Substitutions in a minibinder against ureidoglycolate hydrolase

Target, an alphaproteobacterial ureidoglycolate hydrolase: MTTELALRPTQISVDEFALYGELIVPMDDGVLFGPNDARLDIKGGIPRLYIMRLQPRELQFKRITRHAAVTQCLAALGGREWLIAVAPPIVSINRSLMPDPSSIRAFRVSGNCAIKLHKGCWHAGPFFEGSEVDFINLELSDTNEVDHINCALDQEFGITMRFEV

Starting binder, 76 residues: NYKKLREGLSPANKKRLDRAEKILDNLMKTLADLGKAAEAAKGDEKASKEVAQQIKDVMYPIDIASDLIKDILKLA

Predicted complex (target, then binder):
Amino acid sequence: MTTELALRPTQISVDEFALYGELIVPMDDGVLFGPNDARLDIKGGIPRLYIMRLQPRELQFKRITRHAAVTQCLAALGGREWLIAVAPPIVSINRSLMPDPSSIRAFRVSGNCAIKLHKGCWHAGPFFEGSEVDFINLELSDTNEVDHINCALDQEFGITMRFEV
Amino acid sequence: NYKKLREGLSPANKKRLDRAEKILDNLMKTLADLGKAAEAAKGDEKASKEVAQQIKDVMYPIDIASDLIKDILKLA
Repeated sequence: MTTELALRPTQISVDEFALYGELIVPMDDGVLFGPNDARLDIKGGIPRLYIMRLQPRELQFKRITRHAAVTQCLAALGGREWLIAVAPPIVSINRSLMPDPSSIRAFRVSGNCAIKLHKGCWHAGPFFEGSEVDFINLELSDTNEVDHINCALDQEFGITMRFEV
Repeated sequence: NYKKLREGLSPANKKRLDRAEKILDNLMKTLADLGKAAEAAKGDEKASKEVAQQIKDVMYPIDIASDLIKDILKLA
């Protein structure tokens, strides 16, 4: 038996997301690379950029994941709004290190933007209502095979998380 | 001076500050543990390179959290 905890999403913003990753917003063509660009690290393997088609699912999760080798990027296509839950990064290959469940935050992502997750940032998502959504997904060719460190929140803490929209 | 600046923040900005500080504290603990791991990895070239990369990886979030704390305190 698990306790269900509610997460009320915050609208994503540069400052509110900075501890978990970087919000990537439009800038004028011709602006040079600088401090407002997301800092990516995709050198740990073969970069893989693809369109990930996802189906809607219950706005609930009991697992949260981190990637140690890549700064994964995600963007919804088609102007679709979506939700992601995050917790502060753990920069370690030690698979026994778990997030603090009270540090888990939910963000609403909308508009013409992308996100970059810091290496080791815990995340669950994308989640969304309605019909399928296509996402730009930048990671490494082997991220899902060798670089996924999971926390089963139900097993470790007796909790399940639900987005309140 | 810090205590006075924090007292001048809105309730929302105090919450932002406290969150950033907790995250920074945890990142600093990770950095300290990596320092111990680097010492333990001496003589193992592969292990030393892995730890050096992890130290580099943790420094960016530390810098971000530190800069965010400074920016929030300016709102006092």

The site centers on a nonpolar patch formed by target Ala18, Leu19 and Tyr20 and the loop from Pro88 to Ile93, with charged residues around it. From binder helix 2, Ala20 rests on target Leu19, and Ile23 on Leu19, Tyr20 and Pro88. Salt bridges join binder Arg16 to target Asp15 and Glu16, Arg19 to Glu16, and Lys22 to Asp100. From binder helix 3, Asp57 pairs with target Lys119, Val58 meets Val91, Tyr60 reaches Glu22 and Arg39, Ile64 meets Ala18, and Leu68 meets Leu19.

Each mutant is made from and compared with the baseline, the best design so far. All structures and binding effects here are computed, and only experiments could confirm them.

For the D57W mutant, predicted affinity declines sharply. Binder Asp57 forms a salt bridge with target Lys119, although it also lies near the like-charged Asp41. The mutant has no reliable placement on the target, so the cause is an inference: lost charge pairing, the bulk of the indole, or both.

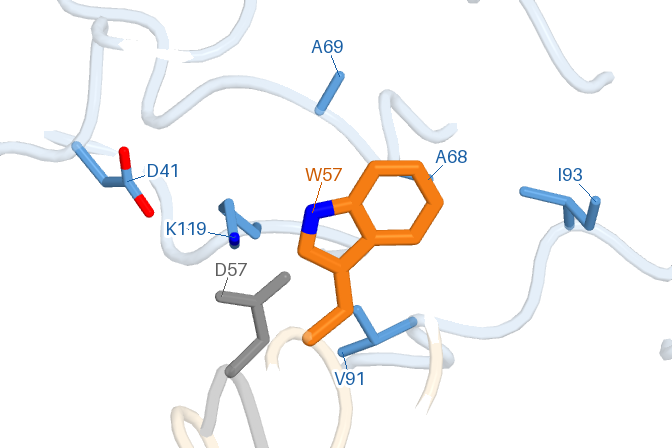
D57W near target Asp41, Val91 and Lys119, with the old side chain in gray, the new one in orange and target residues in blue. These views use one predicted model apiece and draw its polar contacts as dashes; the text follows the consensus of the predictions, so the two can differ.

With Q54A/D71E, predicted binding goes far down. Both positions are on binder helix 3, where Gln54 only grazes target Val91, Ser92 and Ile93, and Asp71 has no lasting partner. No dependable complex emerges, and such sparse starting contacts do not explain the loss.

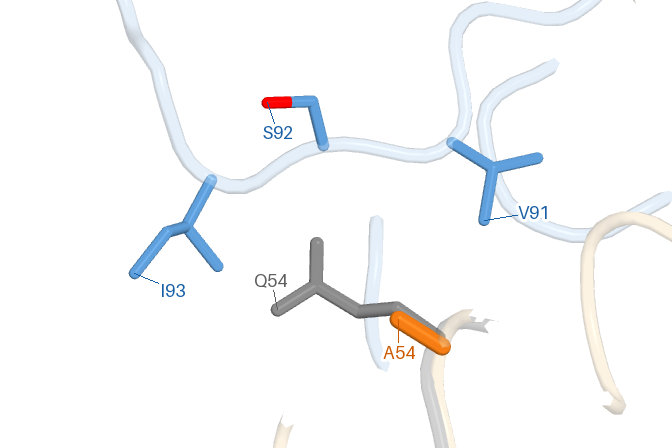
Q54A, overlaid on the baseline pose, beside target Val91, Ser92 and Ile93.

What Q54F/I64W does to modelled binding is reduce it greatly. Binder Gln54 skirts the target loop and Ile64 sits against target Ala18; with aromatic rings at both, the binding mode becomes uncertain. Tryptophan may be too large for the space over Ala18, but its effect cannot be separated from that of the phenylalanine.

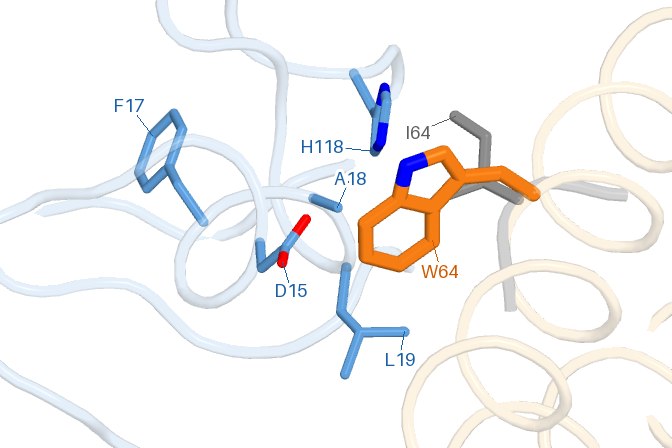
I64W, overlaid on the baseline pose, near target Ala18, Leu19 and His118.

The I23E/D57Y mutant, set against the baseline, is predicted to be a far weaker binder. Its contacts cannot be assigned reliably. It puts a carboxylate where binder Ile23 covers target Leu19, Tyr20 and Pro88, and removes the Asp57 salt bridge to target Lys119. Either burying a charge or breaking that pair could be costly.

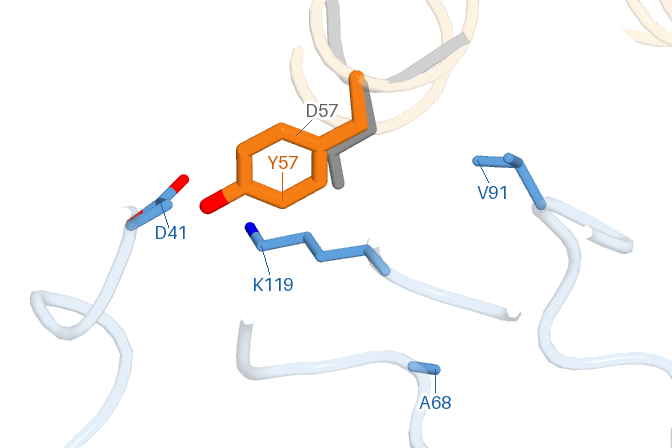
D57Y, overlaid on the baseline pose, near target Asp41, Val91 and Lys119.

E7K/D67N is computed to be about as good a binder as the baseline. Binder position 7, on helix 1, and position 67, on helix 3, make no persistent contact before or after, which probably explains why their charges can change. The substitutions are not kept.

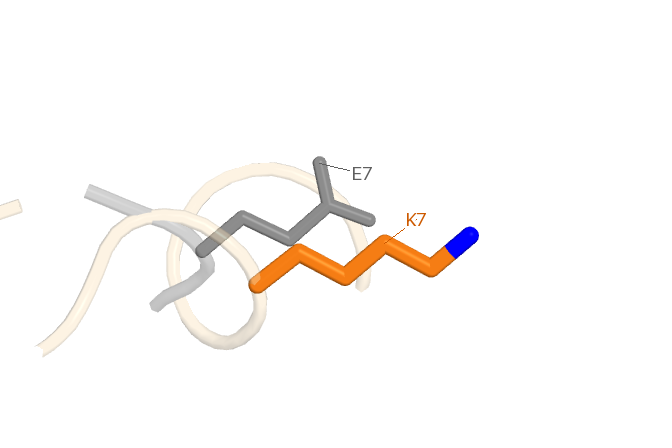
E7K, with no target residue close enough to be drawn.

For R16F, predicted affinity falls steeply. Binder Arg16 forms salt bridges with target Asp15 and Glu16, whereas the mutant finds no well-defined position. A large nonpolar ring is plausibly a poor neighbor for this acidic edge of the site.

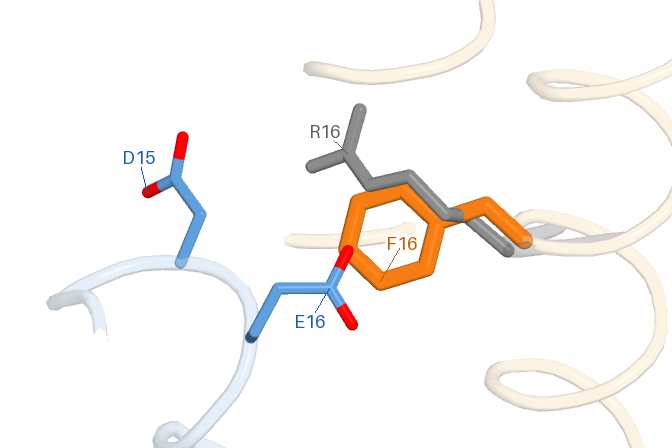
R16F, overlaid on the baseline pose, beside target Asp15 and Glu16.

With A47K, expected binding stays about where it is. Neither alanine nor lysine at this position on binder helix 3 engages the target, so the added charge appears to have nothing to act on. The starting design remains the baseline.

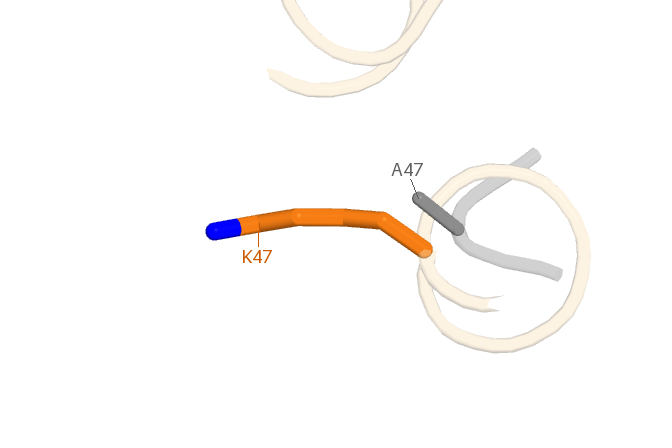
A47K, with no target residue within drawing range.

What I23M does to predicted binding is improve it greatly. Binder Ile23 touches target Leu19, Tyr20 and Pro88; Met23 keeps Leu19 and Pro88 and exchanges Tyr20 for Pro89. A longer, unbranched side chain may fit better against the two proline rings while keeping the patch nonpolar.

Elsewhere, binder Arg16 loses both salt bridges and instead lies against target Asp15, hydrogen bonding to its backbone, so those bridges appear dispensable. Binder Tyr60 gains contact with target Lys119, and binder Asp57 is no longer close to target Asp41. I23M becomes the baseline.

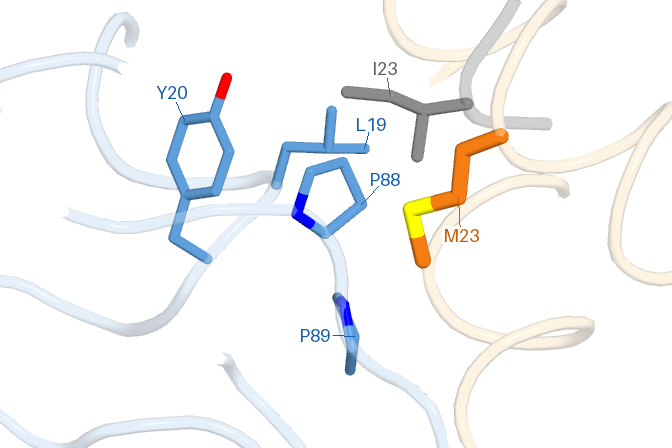
I23M among target Leu19, Tyr20, Pro88 and Pro89.

T30Q/Q54M, set against this baseline, is a stronger binder in the prediction. Neither binder Thr30, on helix 2, nor Gln54 holds a contact in the baseline. Gln30 now leans on target Ile90 and hydrogen bonds to the Val91 backbone, while Met54 lies along Val91, Ser92 and Ile93. Both helices thus take more hold of the target loop, and the gain cannot be assigned to either substitution alone.

Among other shifts, binder Arg16 releases target Asp15, and binder Asp57 again approaches target Asp41. Both substitutions are carried forward.

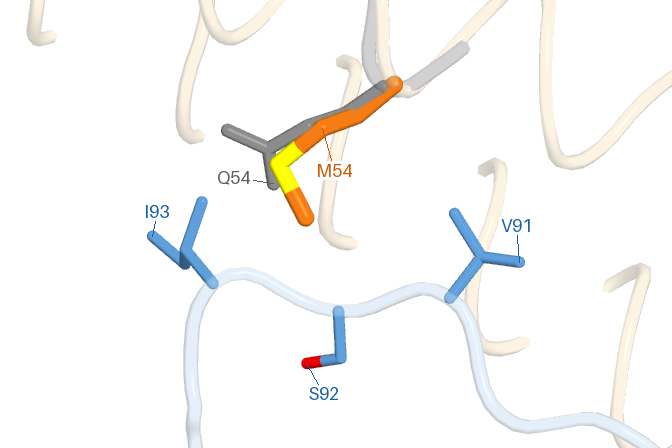
Q54M beside target Val91, Ser92 and Ile93, with the previous binder overlaid on the new pose.

R16H is predicted to be a worse binder than the baseline. Binder Arg16 rests against target Glu16, and His16 trades that contact for a hydrogen bond to the Asp15 backbone. The shorter, mostly neutral ring may suit this acidic spot less well despite the new bond.

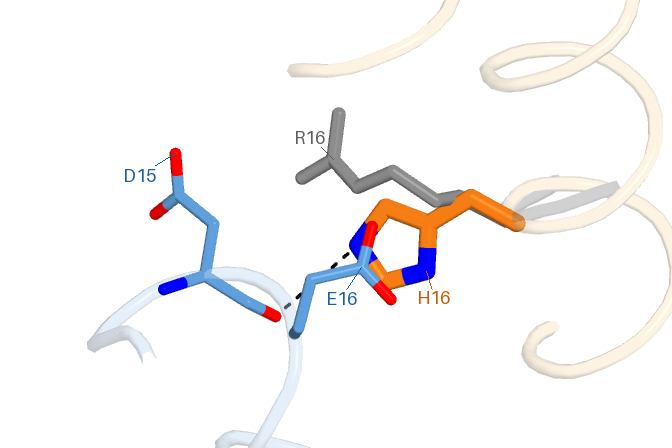
R16H next to target Asp15 and Glu16.

For A65K, computed affinity declines severely. Ala65, on binder helix 3, just brushes target Leu19, and the mutant cannot be placed with confidence. A long, charged side chain probably fits poorly beside this nonpolar patch, so a light contact need not mean there is room to spare.

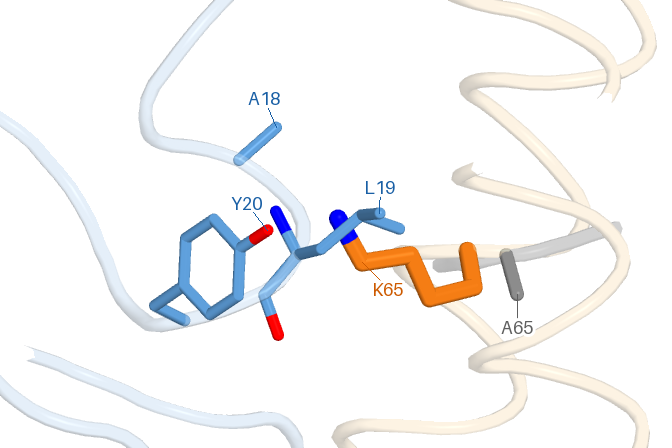
A65K, overlaid on the baseline pose, near target Ala18, Leu19 and Tyr20.

With R16P/D57N, modelled binding drops a long way. In the baseline, binder Arg16 touches target Glu16 and binder Asp57 pairs with target Lys119; the mutant gives no trustworthy arrangement to compare. Proline could disturb helix 2, and asparagine lacks the charge for a salt bridge despite resembling aspartate in size. Either could be responsible.

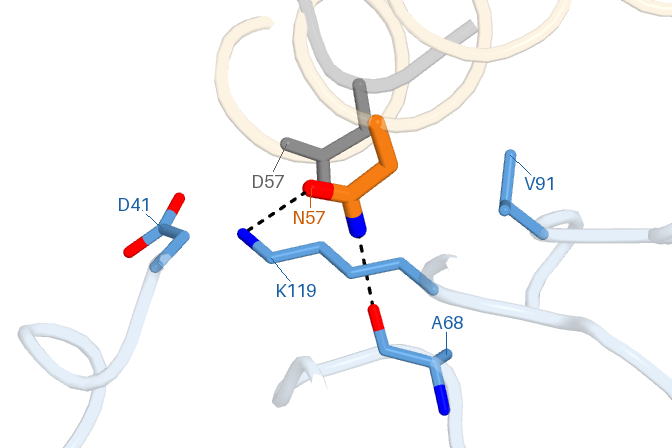
D57N near target Asp41, Ala68, Val91 and Lys119.

What R19K does to predicted binding is reduce it sharply. Binder Arg19 forms a salt bridge with target Glu16 and lies against target Arg105. Lys19 loses both interactions but stays near the positive charge of Arg105. Binder Arg16 and Ala20 also lose target Glu16 and Leu19, respectively, although binder Tyr60 picks up His118. Charge alone seems insufficient here: arginine's reach and flat guanidinium group probably let it pair with one neighbor while resting on the other.

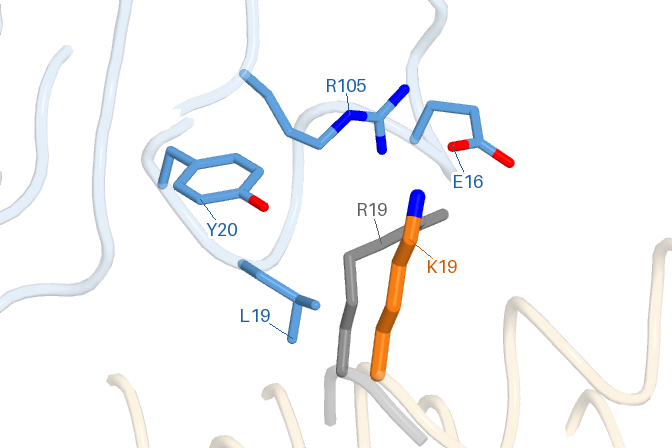
R19K among target Glu16, Leu19, Tyr20 and Arg105.

Set against the baseline, P61L is expected to bind more strongly. Pro61, on binder helix 3, hardly reaches target Pro89, whereas Leu61 sits against both Pro89 and His118. Binder Ala37 also gains contact with target Ile93, while binder Tyr60 loses its hydrogen bond to target Glu22. Leucine likely fills space that proline leaves open, and it may also make the helix more regular. P61L joins the baseline.

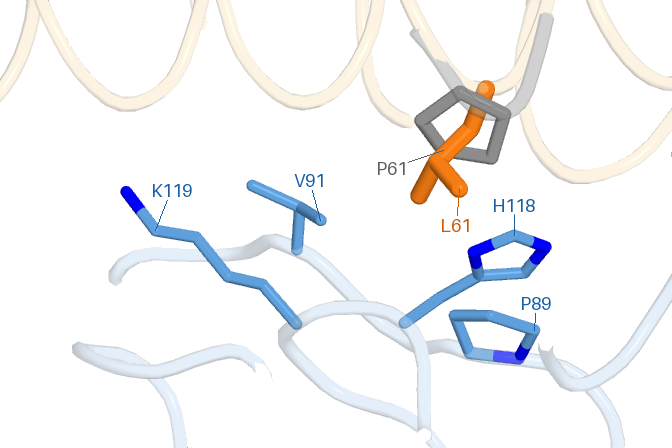
P61L near target Pro89, Val91, His118 and Lys119.

R16Y is modelled as a worse binder than the baseline. Binder Tyr16 contacts target Glu16 just as Arg16 does, so the contacts do not explain the decline. It does agree with the phenylalanine and histidine results in suggesting that aromatic rings suit this position poorly.

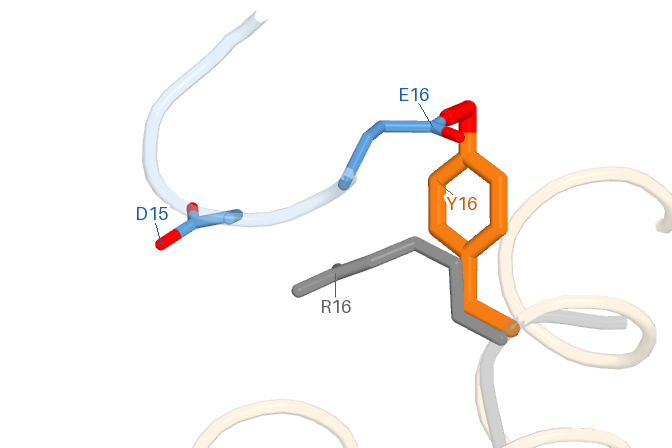
R16Y next to target Asp15 and Glu16.

For R16V/Y60I, predicted affinity holds roughly steady. Binder Val16 only skims target Asp15 and Glu16, and Ile60 gives up the contact Tyr60 makes with target Arg39. Binder Leu68 gains target Ala18, while binder Gln30 loses its packing against Ile90. Neither Arg16 nor Tyr60 appears essential in this background, though the two substitutions could offset each other. The baseline is unchanged.

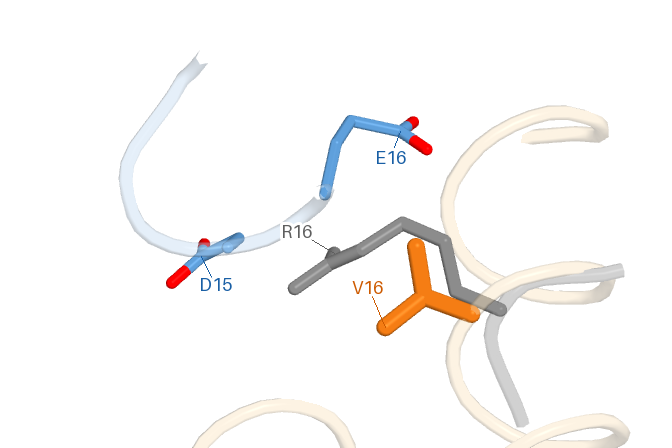
R16V next to target Asp15 and Glu16.

With M54Y, computed binding essentially stays put. Binder Tyr54 covers the same target residues as Met54, namely Val91, Ser92 and Ile93. This stretch of loop seems to accept either a flexible or an aromatic side chain, and Met54 is retained.

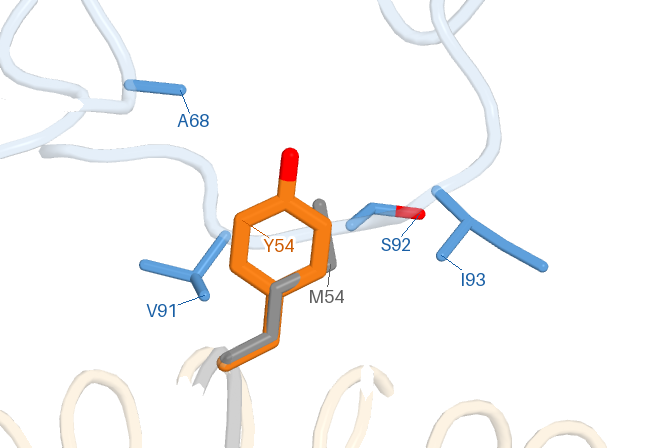
M54Y beside target Ala68, Val91, Ser92 and Ile93.

The best design overall carries I23M/T30Q/Q54M/P61L. It has a confidently modelled interface and is predicted to bind far better than the starting design.

Final binder: NYKKLREGLSPANKKRLDRAEKMLDNLMKQLADLGKAAEAAKGDEKASKEVAQMIKDVMYLIDIASDLIKDILKLA

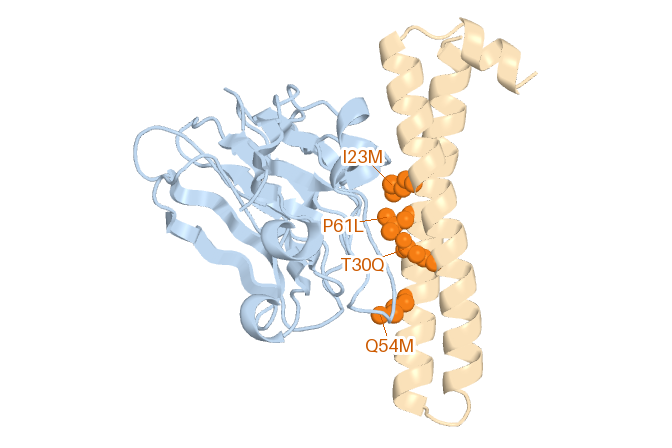
The final complex, with the target in pale blue, the binder in pale orange and side chains that differ from the start as orange spheres.

Against this target, the predictions favor a binder that covers Leu19 and grips the Pro88 to Ile93 loop from two helices. The clearest gains come from methionine at binder position 23, spanning target Leu19 and both prolines, and leucine at 61, against Pro89 and His118. Glutamine at 30, which hydrogen bonds to the loop backbone, and methionine at 54 help as a pair, and tyrosine serves about equally at 54. Binder Ala20, Ala37, Val58 and Leu68 complete the nonpolar face, though none is varied here.

Around that face, the predictions favor arginine over lysine at binder position 19, between target Glu16 and Arg105. They also favor keeping aspartate at 57 opposite target Lys119, although only its replacement by tryptophan is tested alone. Binder Lys22 retains its salt bridge to target Asp100 but is untested. Arginine is a sound choice at binder position 16, with valine tolerated alongside Y60I.

The changes to avoid in the binder are aromatic rings at 16 and lysine in place of the small Ala65. A charge at 23, tryptophan at 64 and proline at 16 are also suspect, on the weaker evidence of double mutants. The substitutions tried away from the interface at 7, 47 and 67 make little predicted difference.